User: The target is a bacterial AraC family transcriptional regulator: MSAKLMLNERHSLSEISFVEIVVWRLPLPLSGSHHDFKYRLALIVNGRCVLRYDNEAGKGDHRHKGEEEIPYFFTTPQALLYDFWQNVDNWRP

The starting nanobody, numbered sequentially rather than by an antibody scheme, is: QVQLQESGGGLVQPGGSLRLSCAASGTNEFIPGLSWVRQAPGEGREWVSSIVTDSGSTYYADSVKGRFTIARDNVKNTLYLLMDSLKSDDTAVYYCARALSRKYGYASWGQGTQVTVSS

Backbone model:
Amino acid sequence: MSAKLMLNERHSLSEISFVEIVVWRLPLPLSGSHHDFKYRLALIVNGRCVLRYDNEAGKGDHRHKGEEEIPYFFTTPQALLYDFWQNVDNWRP
Amino acid sequence: QVQLQESGGGLVQPGGSLRLSCAASGTNEFIPGLSWVRQAPGEGREWVSSIVTDSGSTYYADSVKGRFTIARDNVKNTLYLLMDSLKSDDTAVYYCARALSRKYGYASWGQGTQVTVSS
């Protein structure tokens, strides 16, 4: 069984901002993960990534707000997307 | 990336029933949240129903509650709207859509399917 791409999307929010959303379902968990998903969700504003949720870097589930890296408690892809979009909706320069 | 195609609309008498389908295609089997939205002639778009694909939780606008049922077939990656006890004011183009967020609305829309309820 091979990895399955679940979401691969880019959404323009304004002339200077967009989000990228990539979610995979894996046949085996990533090293250090207790679930079957690999993901990268990012808000880019003026060419800078200002919010990110990912687990691709071998650091487990985490999110970034500016320079701060914070552990993220992953439950489901729907909760992940909800949490991400809530932060996007609330993001202020 | 996710593409949506509605079907199943038509002409029906008041009190009748229809089943709308929305086929999802593209790069994945997973669509996190799906909604039905309708637009009557000369009016704005009105949210009808939503399903959270992971939990299966369903939500309905008051105007359709008890008459419409949203359901999803995960195997076929198809969203359904079962419409019973149709009324003339249910006449609209029905779209399925993928929600993004409260602030930014919907990401993807189908072309819509016409439902006409008339005697």
């Amino acid at each position: 069984m091979s990895a399955k791409l679940m979401l691969n999307e880019r959404h323009s929010l304004s002339e200077i901002s967009f989000v990228e959303i990539v979610v995979w379902r894996l046949p085996l968990p990533l090293s250090g993960s207790h679930h079957d998903f690999k993901y990268r969700l990012a808000l880019i504003v003026n060419g800078r990534c200002v919010l990110r949720y990912d687990n691709e870097a071998g650091k487990g589930d985490h999110r970034h707000k500016g320079e701060e890296e914070i552990p993220y408690f992953f439950t489901t892809p729907q909760a992940l997307l909800y949490d991400f979009w809530q932060n996007v909706d609330n993001w202020r320069p | 990336q996710v593409q949506l195609q509605e079907s199943g609309g038509g002409l029906v008498q008041p009190g009748g029933s229809l089943r709308l389908s929305c086929a999802a295609s593209g790069t994945n089997e997973f669509i996190p949240g799906l909604s039905w939205v309708r637009q009557a002639p000369g009016e704005g778009r009105e949210w009808v129903s939503s399903i959270v694909t992971d939990s299966g939780s369903t939500y309905y606008a008051d105007s359709v509650k008890g008459r419409f049922t949203i359901a999803r077939d995960n195997v076929k990656n198809t969203l359904y709207l079962l419409m019973d006890s149709l009324k003339s004011d249910d006449t609209a183009v029905y779209y399925c859509a993928r929600a993004l967020s409260r602030k930014y609305g919907y990401a993807s829309w189908g072309q819509g399917t016409q439902v006409t309820v008339s005697s």

Advisor: All structures and binding effects discussed here are computed, not measured.

User: In the binder, CDR1 Phe30 rests against target Met6, Leu7, Pro77 and Gln78, while CDR3 Ser101 touches target Trp85 and hydrogen-bonds to Asp89. Are F30V and S101I together tolerated without loss of predicted affinity?

Advisor: No, predicted affinity is lost, and no reliable pose emerges. Isoleucine cannot make serine's hydrogen bond, but this design alone cannot separate the two changes.

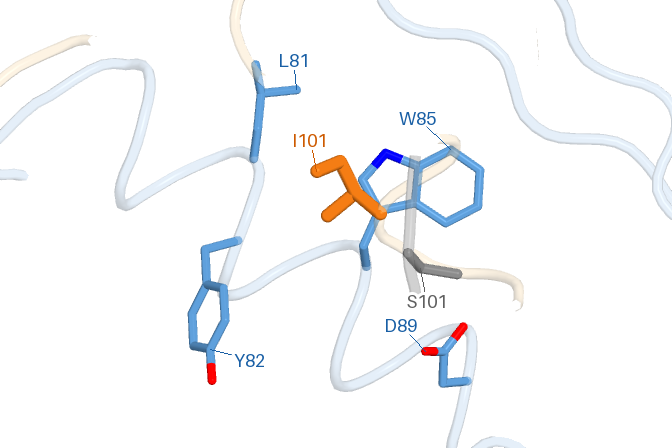
S101I beside target Leu81, Tyr82, Trp85 and Asp89, with the old side chain gray, the new one orange and target residues blue. Only one of the repeated predictions is pictured each time, with dashes for its possible hydrogen bonds; the text follows the consensus of the predictions, so the two can differ.

User: Does F30M alone, replacing the ring that touches those four target residues, make the modelled association less stable?

Advisor: No, predicted stability is about the same, so the starting design stays. Met30 keeps target Met6 and Pro77 and trades Leu7 and Gln78 for Val23 and Phe37, while binder Tyr104 loses target Asp89. This largely nonpolar patch apparently does not require an aromatic ring.

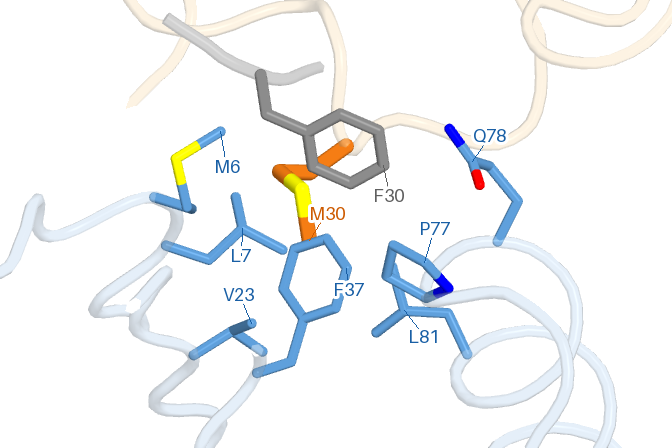
F30M among target Met6, Leu7, Val23, Phe37 and Pro77.

User: Does S101V, replacing the serine against target Trp85 and Asp89, sacrifice predicted binding strength?

Advisor: Yes, predicted strength falls, and the binder's placement becomes uncertain. Valine adds a branch and lacks a hydroxyl, so crowding or the missing bond to Asp89 on the target helix may be responsible.

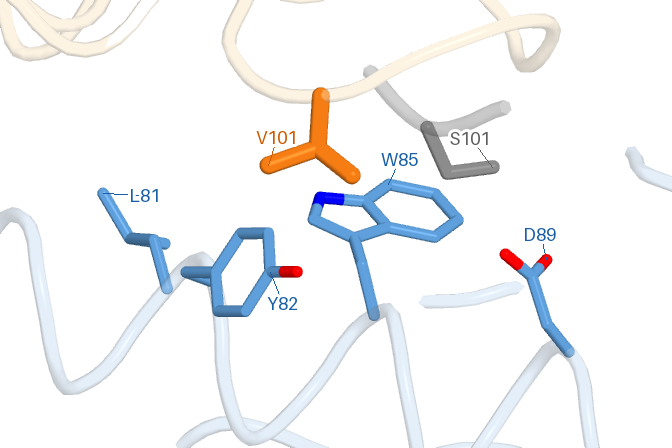
S101V near target Leu81, Tyr82, Trp85 and Asp89.

User: Binder Leu100, in CDR3, lies against target His11 and Trp85. Can you tell me whether L100R, with S101M next door, improves predicted affinity?

Advisor: No, predicted affinity drops, with no dependable pose. The pair puts a charge at a packing position and removes serine's hydroxyl, and either could hurt.

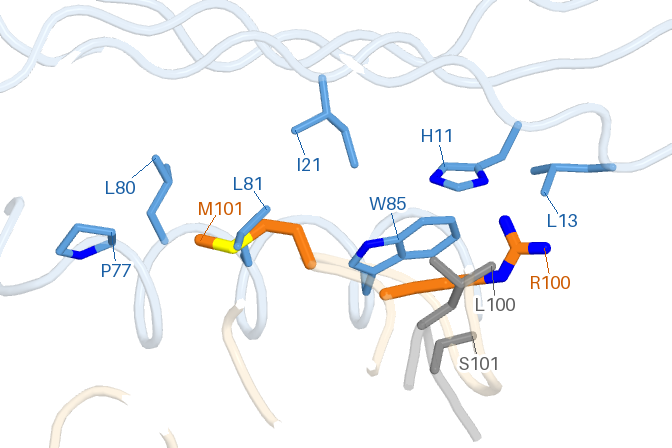
L100R and S101M with target His11, Leu13, Leu81 and Trp85.

User: Binder Asn28, in CDR1, touches target Met6 and hydrogen-bonds to its backbone. Does N28F enhance modelled binding?

Advisor: No, predicted binding is essentially unaltered, and the change is not kept. Phe28 finds no lasting partner, and binder Pro32 and Tyr104 lose target Leu81 and Asp89, respectively. The asparagine's hydrogen bond seems dispensable.

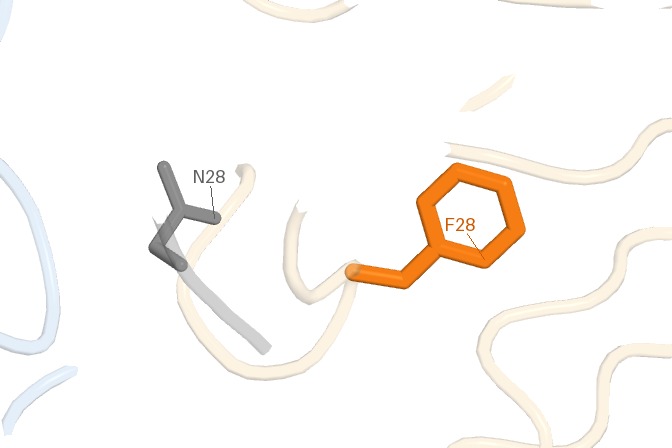
N28F, with no target residue close enough to draw.

User: Binder Ile31, also in CDR1, has no consistent target contact. Is I31T tolerated without loss of predicted affinity?

Advisor: No, predicted affinity is lost, and the pose is uncertain. Target contacts do not explain this, though isoleucine may support the loop from within.

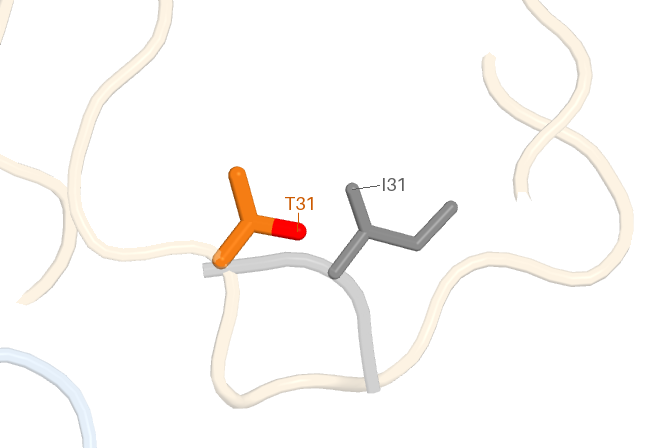
I31T, with no target residue in drawing range.

User: Binder Asn28 and Phe30 both touch target Met6. Does combining N28T and F30V make the modelled association less stable?

Advisor: No, the predicted association becomes more stable, and both changes carry forward in the best design so far. Thr28 has no lasting contact, while Val30 keeps target Met6, Leu7 and Pro77. Binder Thr27 and Glu29 now reach target Met6, and binder Pro32 reaches target Gln78.

Smaller side chains may let CDR1 settle differently, though neither change can be credited alone. The result also points toward S101I as the trouble in the first design.

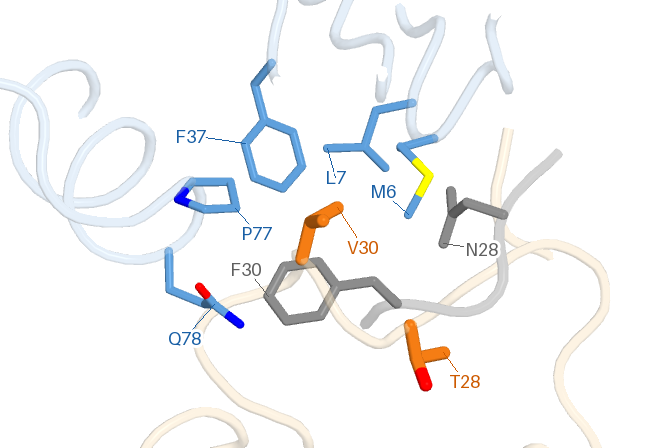
N28T and F30V near target Met6, Leu7, Pro77 and Gln78.

User: Binder Val30 now sits on that nonpolar patch, and CDR3 Arg98 forms a salt bridge with target Glu9. Does V30N with R98H sacrifice predicted strength?

Advisor: Yes, predicted strength falls sharply, leaving no credible pose. Asparagine brings a polar amide to a greasy surface, and histidine is shorter than arginine and mostly uncharged. Both may contribute.

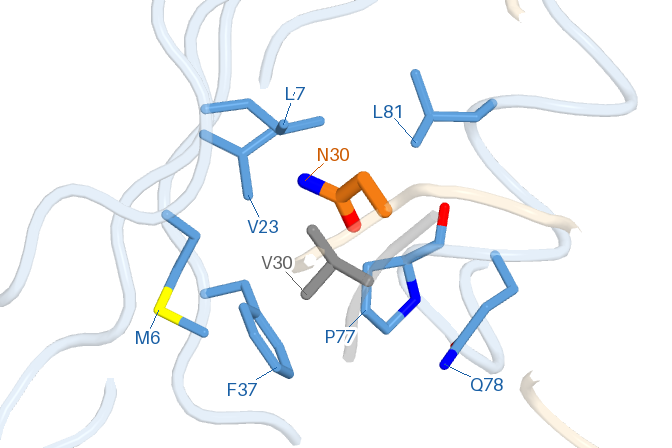
V30N among target Met6, Leu7, Val23, Phe37 and Pro77.

User: Binder Asp54, in CDR2, touches target Gln78, and binder Ala107, in CDR3, grazes target His11. Does D54G with A107S improve predicted affinity?

Advisor: No, predicted affinity drops. Gly54 loses its hold on the target, while Ser107 still only brushes His11. Binder Glu29, Pro32 and Tyr104 also lose target Met6, Gln78 and Trp85, respectively. Glycine may loosen CDR2, but its effect is not isolated.

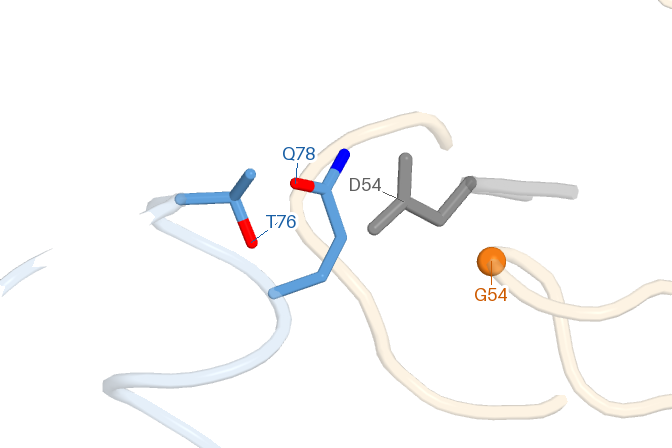
D54G beside target Thr76 and Gln78.

User: Does S101Y, at the binder serine that touches target Trp85 and bonds to Asp89, enhance modelled binding?

Advisor: No, it greatly reduces predicted binding, and no trustworthy pose remains. Tyrosine has a hydroxyl but holds it at the far end of a large ring. Together with S101V, this suggests the site needs a hydrogen-bond donor that is also small.

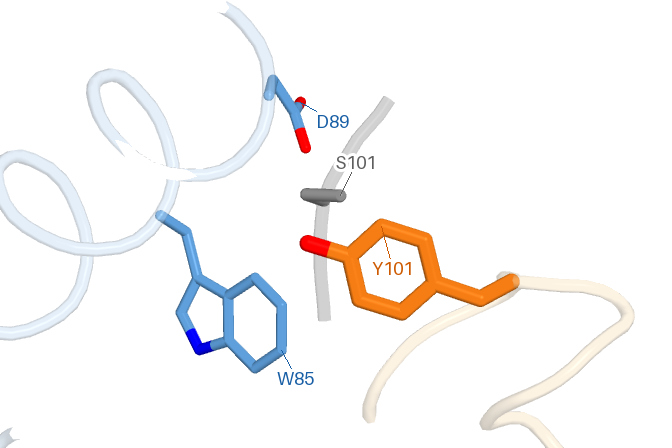
S101Y beside target Trp85 and Asp89.

User: Is L100M, at the leucine against target His11 and Trp85, tolerated without loss of predicted affinity?

Advisor: No, predicted affinity is lost. Met100 keeps both partners, but the binder shifts. Its Glu29 gains target Arg25 and loses a backbone hydrogen bond to target Gln78, while its Thr53 gains such a bond. Binder Val30 leaves target Met6 and Leu7. Leucine's branched shape may seat the whole binder better than flexible methionine does.

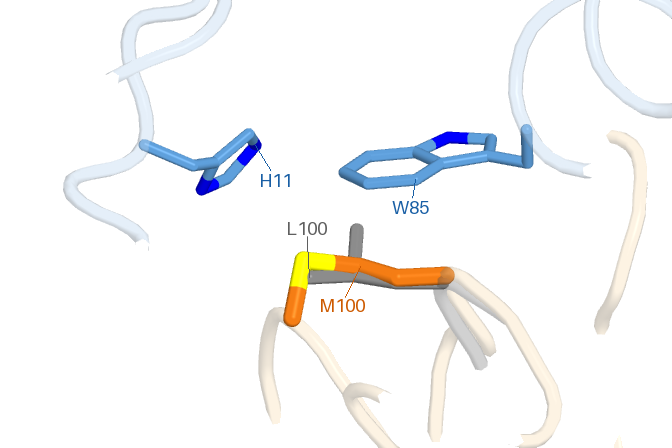
L100M against target His11 and Trp85.

User: Binder Arg98 pairs with target Glu9, and CDR3 Tyr104 lies against target Leu13, Trp85 and Val88. Does R98N with Y104V make the modelled association less stable?

Advisor: Yes, the predicted association becomes far less stable, with no reliable placement. The design gives up both a positive charge and a broad aromatic surface, and their costs cannot be separated here.

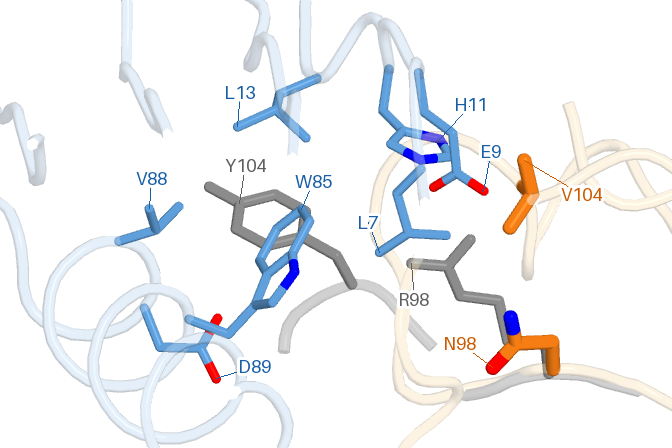
R98N and Y104V with target Glu9, Leu13, Trp85 and Val88.

User: Binder Gly33, in CDR1, makes no lasting target contact. Does G33E sacrifice predicted strength?

Advisor: No, predicted strength improves, and G33E joins the best design so far. Glu33 has no steady target partner either, but binder Arg98 now packs against target Glu9 in addition to their salt bridge. The effect may be indirect, perhaps through loop shape, and the contacts do not settle it.

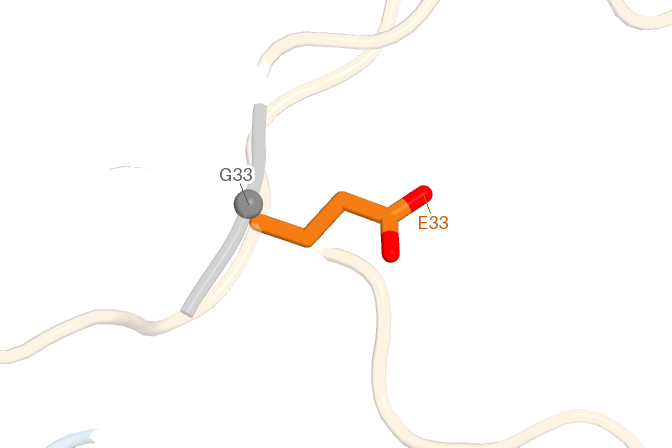
G33E, with no target residue near enough to show.

User: Binder Pro32, just beside it, rests on target Gln78 and Leu81. Can you tell me whether P32D improves predicted affinity?

Advisor: No, predicted affinity drops. Asp32 keeps both partners and adds target Tyr82, and binder Asp54 gains a hydrogen bond to target Thr76. However, binder Arg98 and Tyr104 lose their packing against target Glu9 and Asp89, respectively. Proline's rigid, nonpolar ring probably suits this helix face better than a charge does.

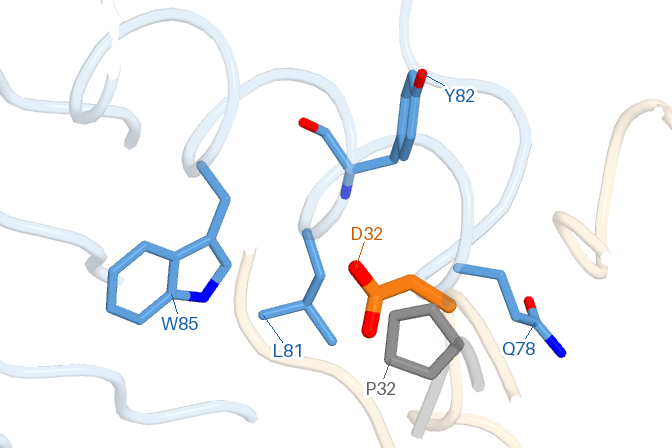
P32D near target Gln78, Leu81, Tyr82 and Trp85.

User: Binder Tyr104 currently touches target Leu13, Trp85, Val88 and Asp89. Does Y104P enhance modelled binding?

Advisor: No, it reduces predicted binding severely, and the pose is unresolved. Proline cannot cover the same surface, and it may also distort the CDR3 backbone.

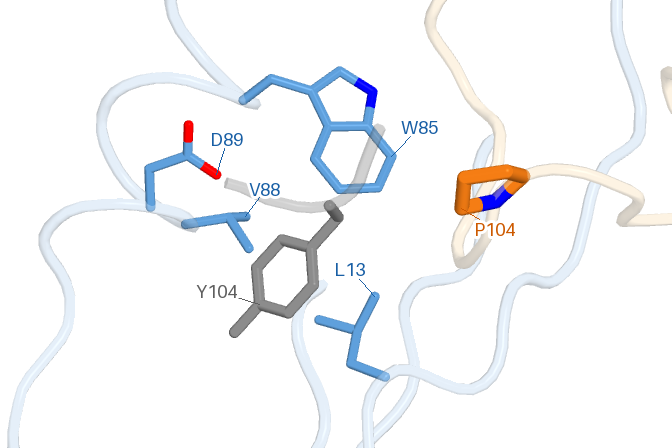
Y104P beside target Leu13, Trp85, Val88 and Asp89.

User: Is D54S, at the CDR2 aspartate touching target Gln78, tolerated without loss of predicted affinity?

Advisor: Yes, and predicted affinity even improves greatly, so D54S is carried forward. Ser54 touches target Ala79 as well as Gln78. Binder Thr27 gains a hydrogen bond to the backbone of target Met6, binder Glu29's bond to target Gln78 becomes backbone to backbone, and binder Pro32 reaches target Tyr82. Binder Val30 gives up target Met6 and Pro77.

A small, neutral side chain may fit the start of this helix better than aspartate, while offering contact that glycine cannot.

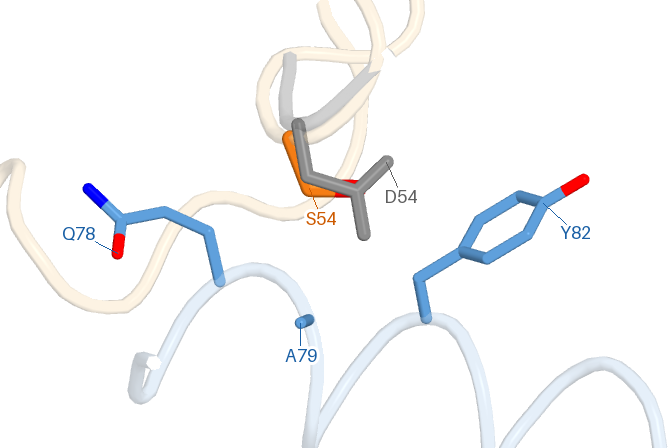
D54S beside target Gln78, Ala79 and Tyr82.

User: Does L100S, shrinking the leucine against target His11 and Trp85, sacrifice predicted strength?

Advisor: Yes, a great deal of predicted strength is lost, along with any dependable pose. Serine is probably too small and polar to fill the space by those two rings.

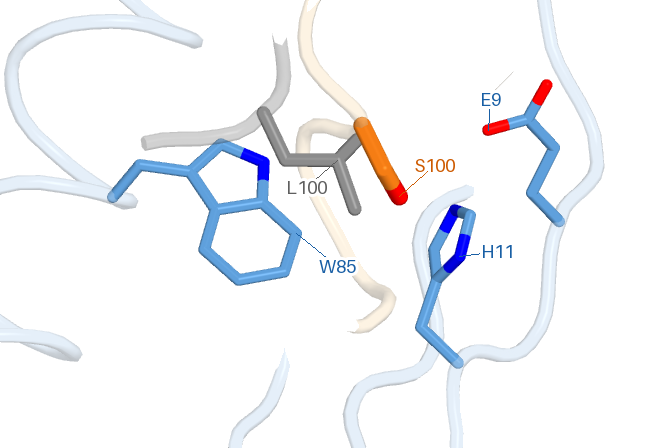
L100S near target Glu9, His11 and Trp85.

User: Binder Pro32 now touches target Leu81 and Tyr82, and binder Leu100 still meets target His11 and Trp85. Does P32G with L100W make the modelled association less stable?

Advisor: Yes, the predicted association becomes much less stable, and the binder has no clear placement. Glycine may slacken CDR1 and tryptophan may overfill leucine's site, but neither is tested alone.

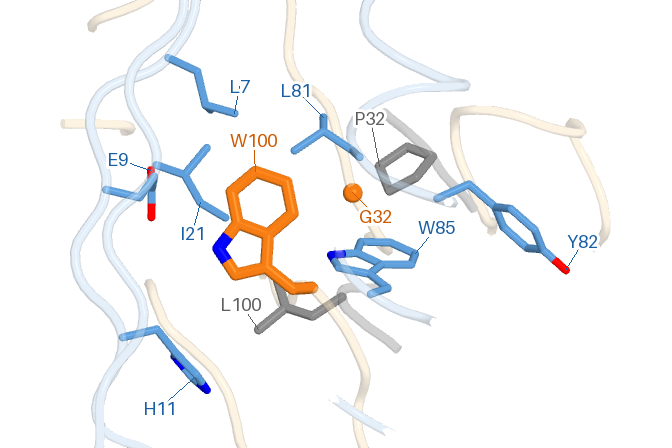
P32G and L100W with target His11, Leu81, Tyr82 and Trp85.

User: Which design is best overall?

Advisor: The one carrying N28T, F30V, G33E and D54S, which has a confidently modelled interface and is predicted to bind far better than the start. Its sequence is: QVQLQESGGGLVQPGGSLRLSCAASGTTEVIPELSWVRQAPGEGREWVSSIVTSSGSTYYADSVKGRFTIARDNVKNTLYLLMDSLKSDDTAVYYCARALSRKYGYASWGQGTQVTVSS

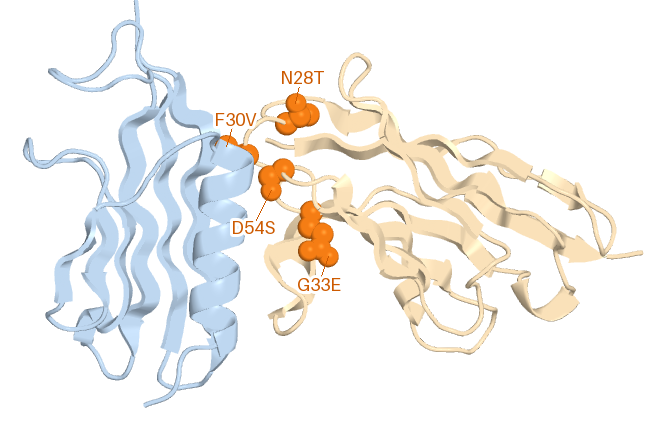
The whole final complex, with the target pale blue, the binder pale orange and the side chains that differ from the start as orange spheres.

User: What does this target want from a binder?

Advisor: The predictions favor a closely fitted CDR3. Binder Arg98 supplies a positive charge for target Glu9, and Leu100 a branched, nonpolar side chain for target His11 and Trp85. Binder Ser101 offers a small hydrogen-bond donor to target Asp89, and Tyr104 a broad ring across target Leu13, Trp85 and Val88. The case for Arg98 is less direct, since it is only changed alongside other residues.

CDR1 and CDR2 allow more adjustment. The predictions favor Thr28 with Val30, an arrangement in which binder Thr27 and Glu29 meet target Met6. In the final design, Glu29 also forms a salt bridge with target Arg25. They further favor rigid Pro32 against target Leu81 and Tyr82, and small, neutral Ser54 against target Gln78 and Ala79. Binder Ile31 and Glu33 are preferred despite lacking steady target contacts.

In the binder, the predictions argue against bulky or nonpolar replacements at 101, swapping leucine at 100 even for methionine, losing the aromatic ring at 104, and placing a negative charge at 32.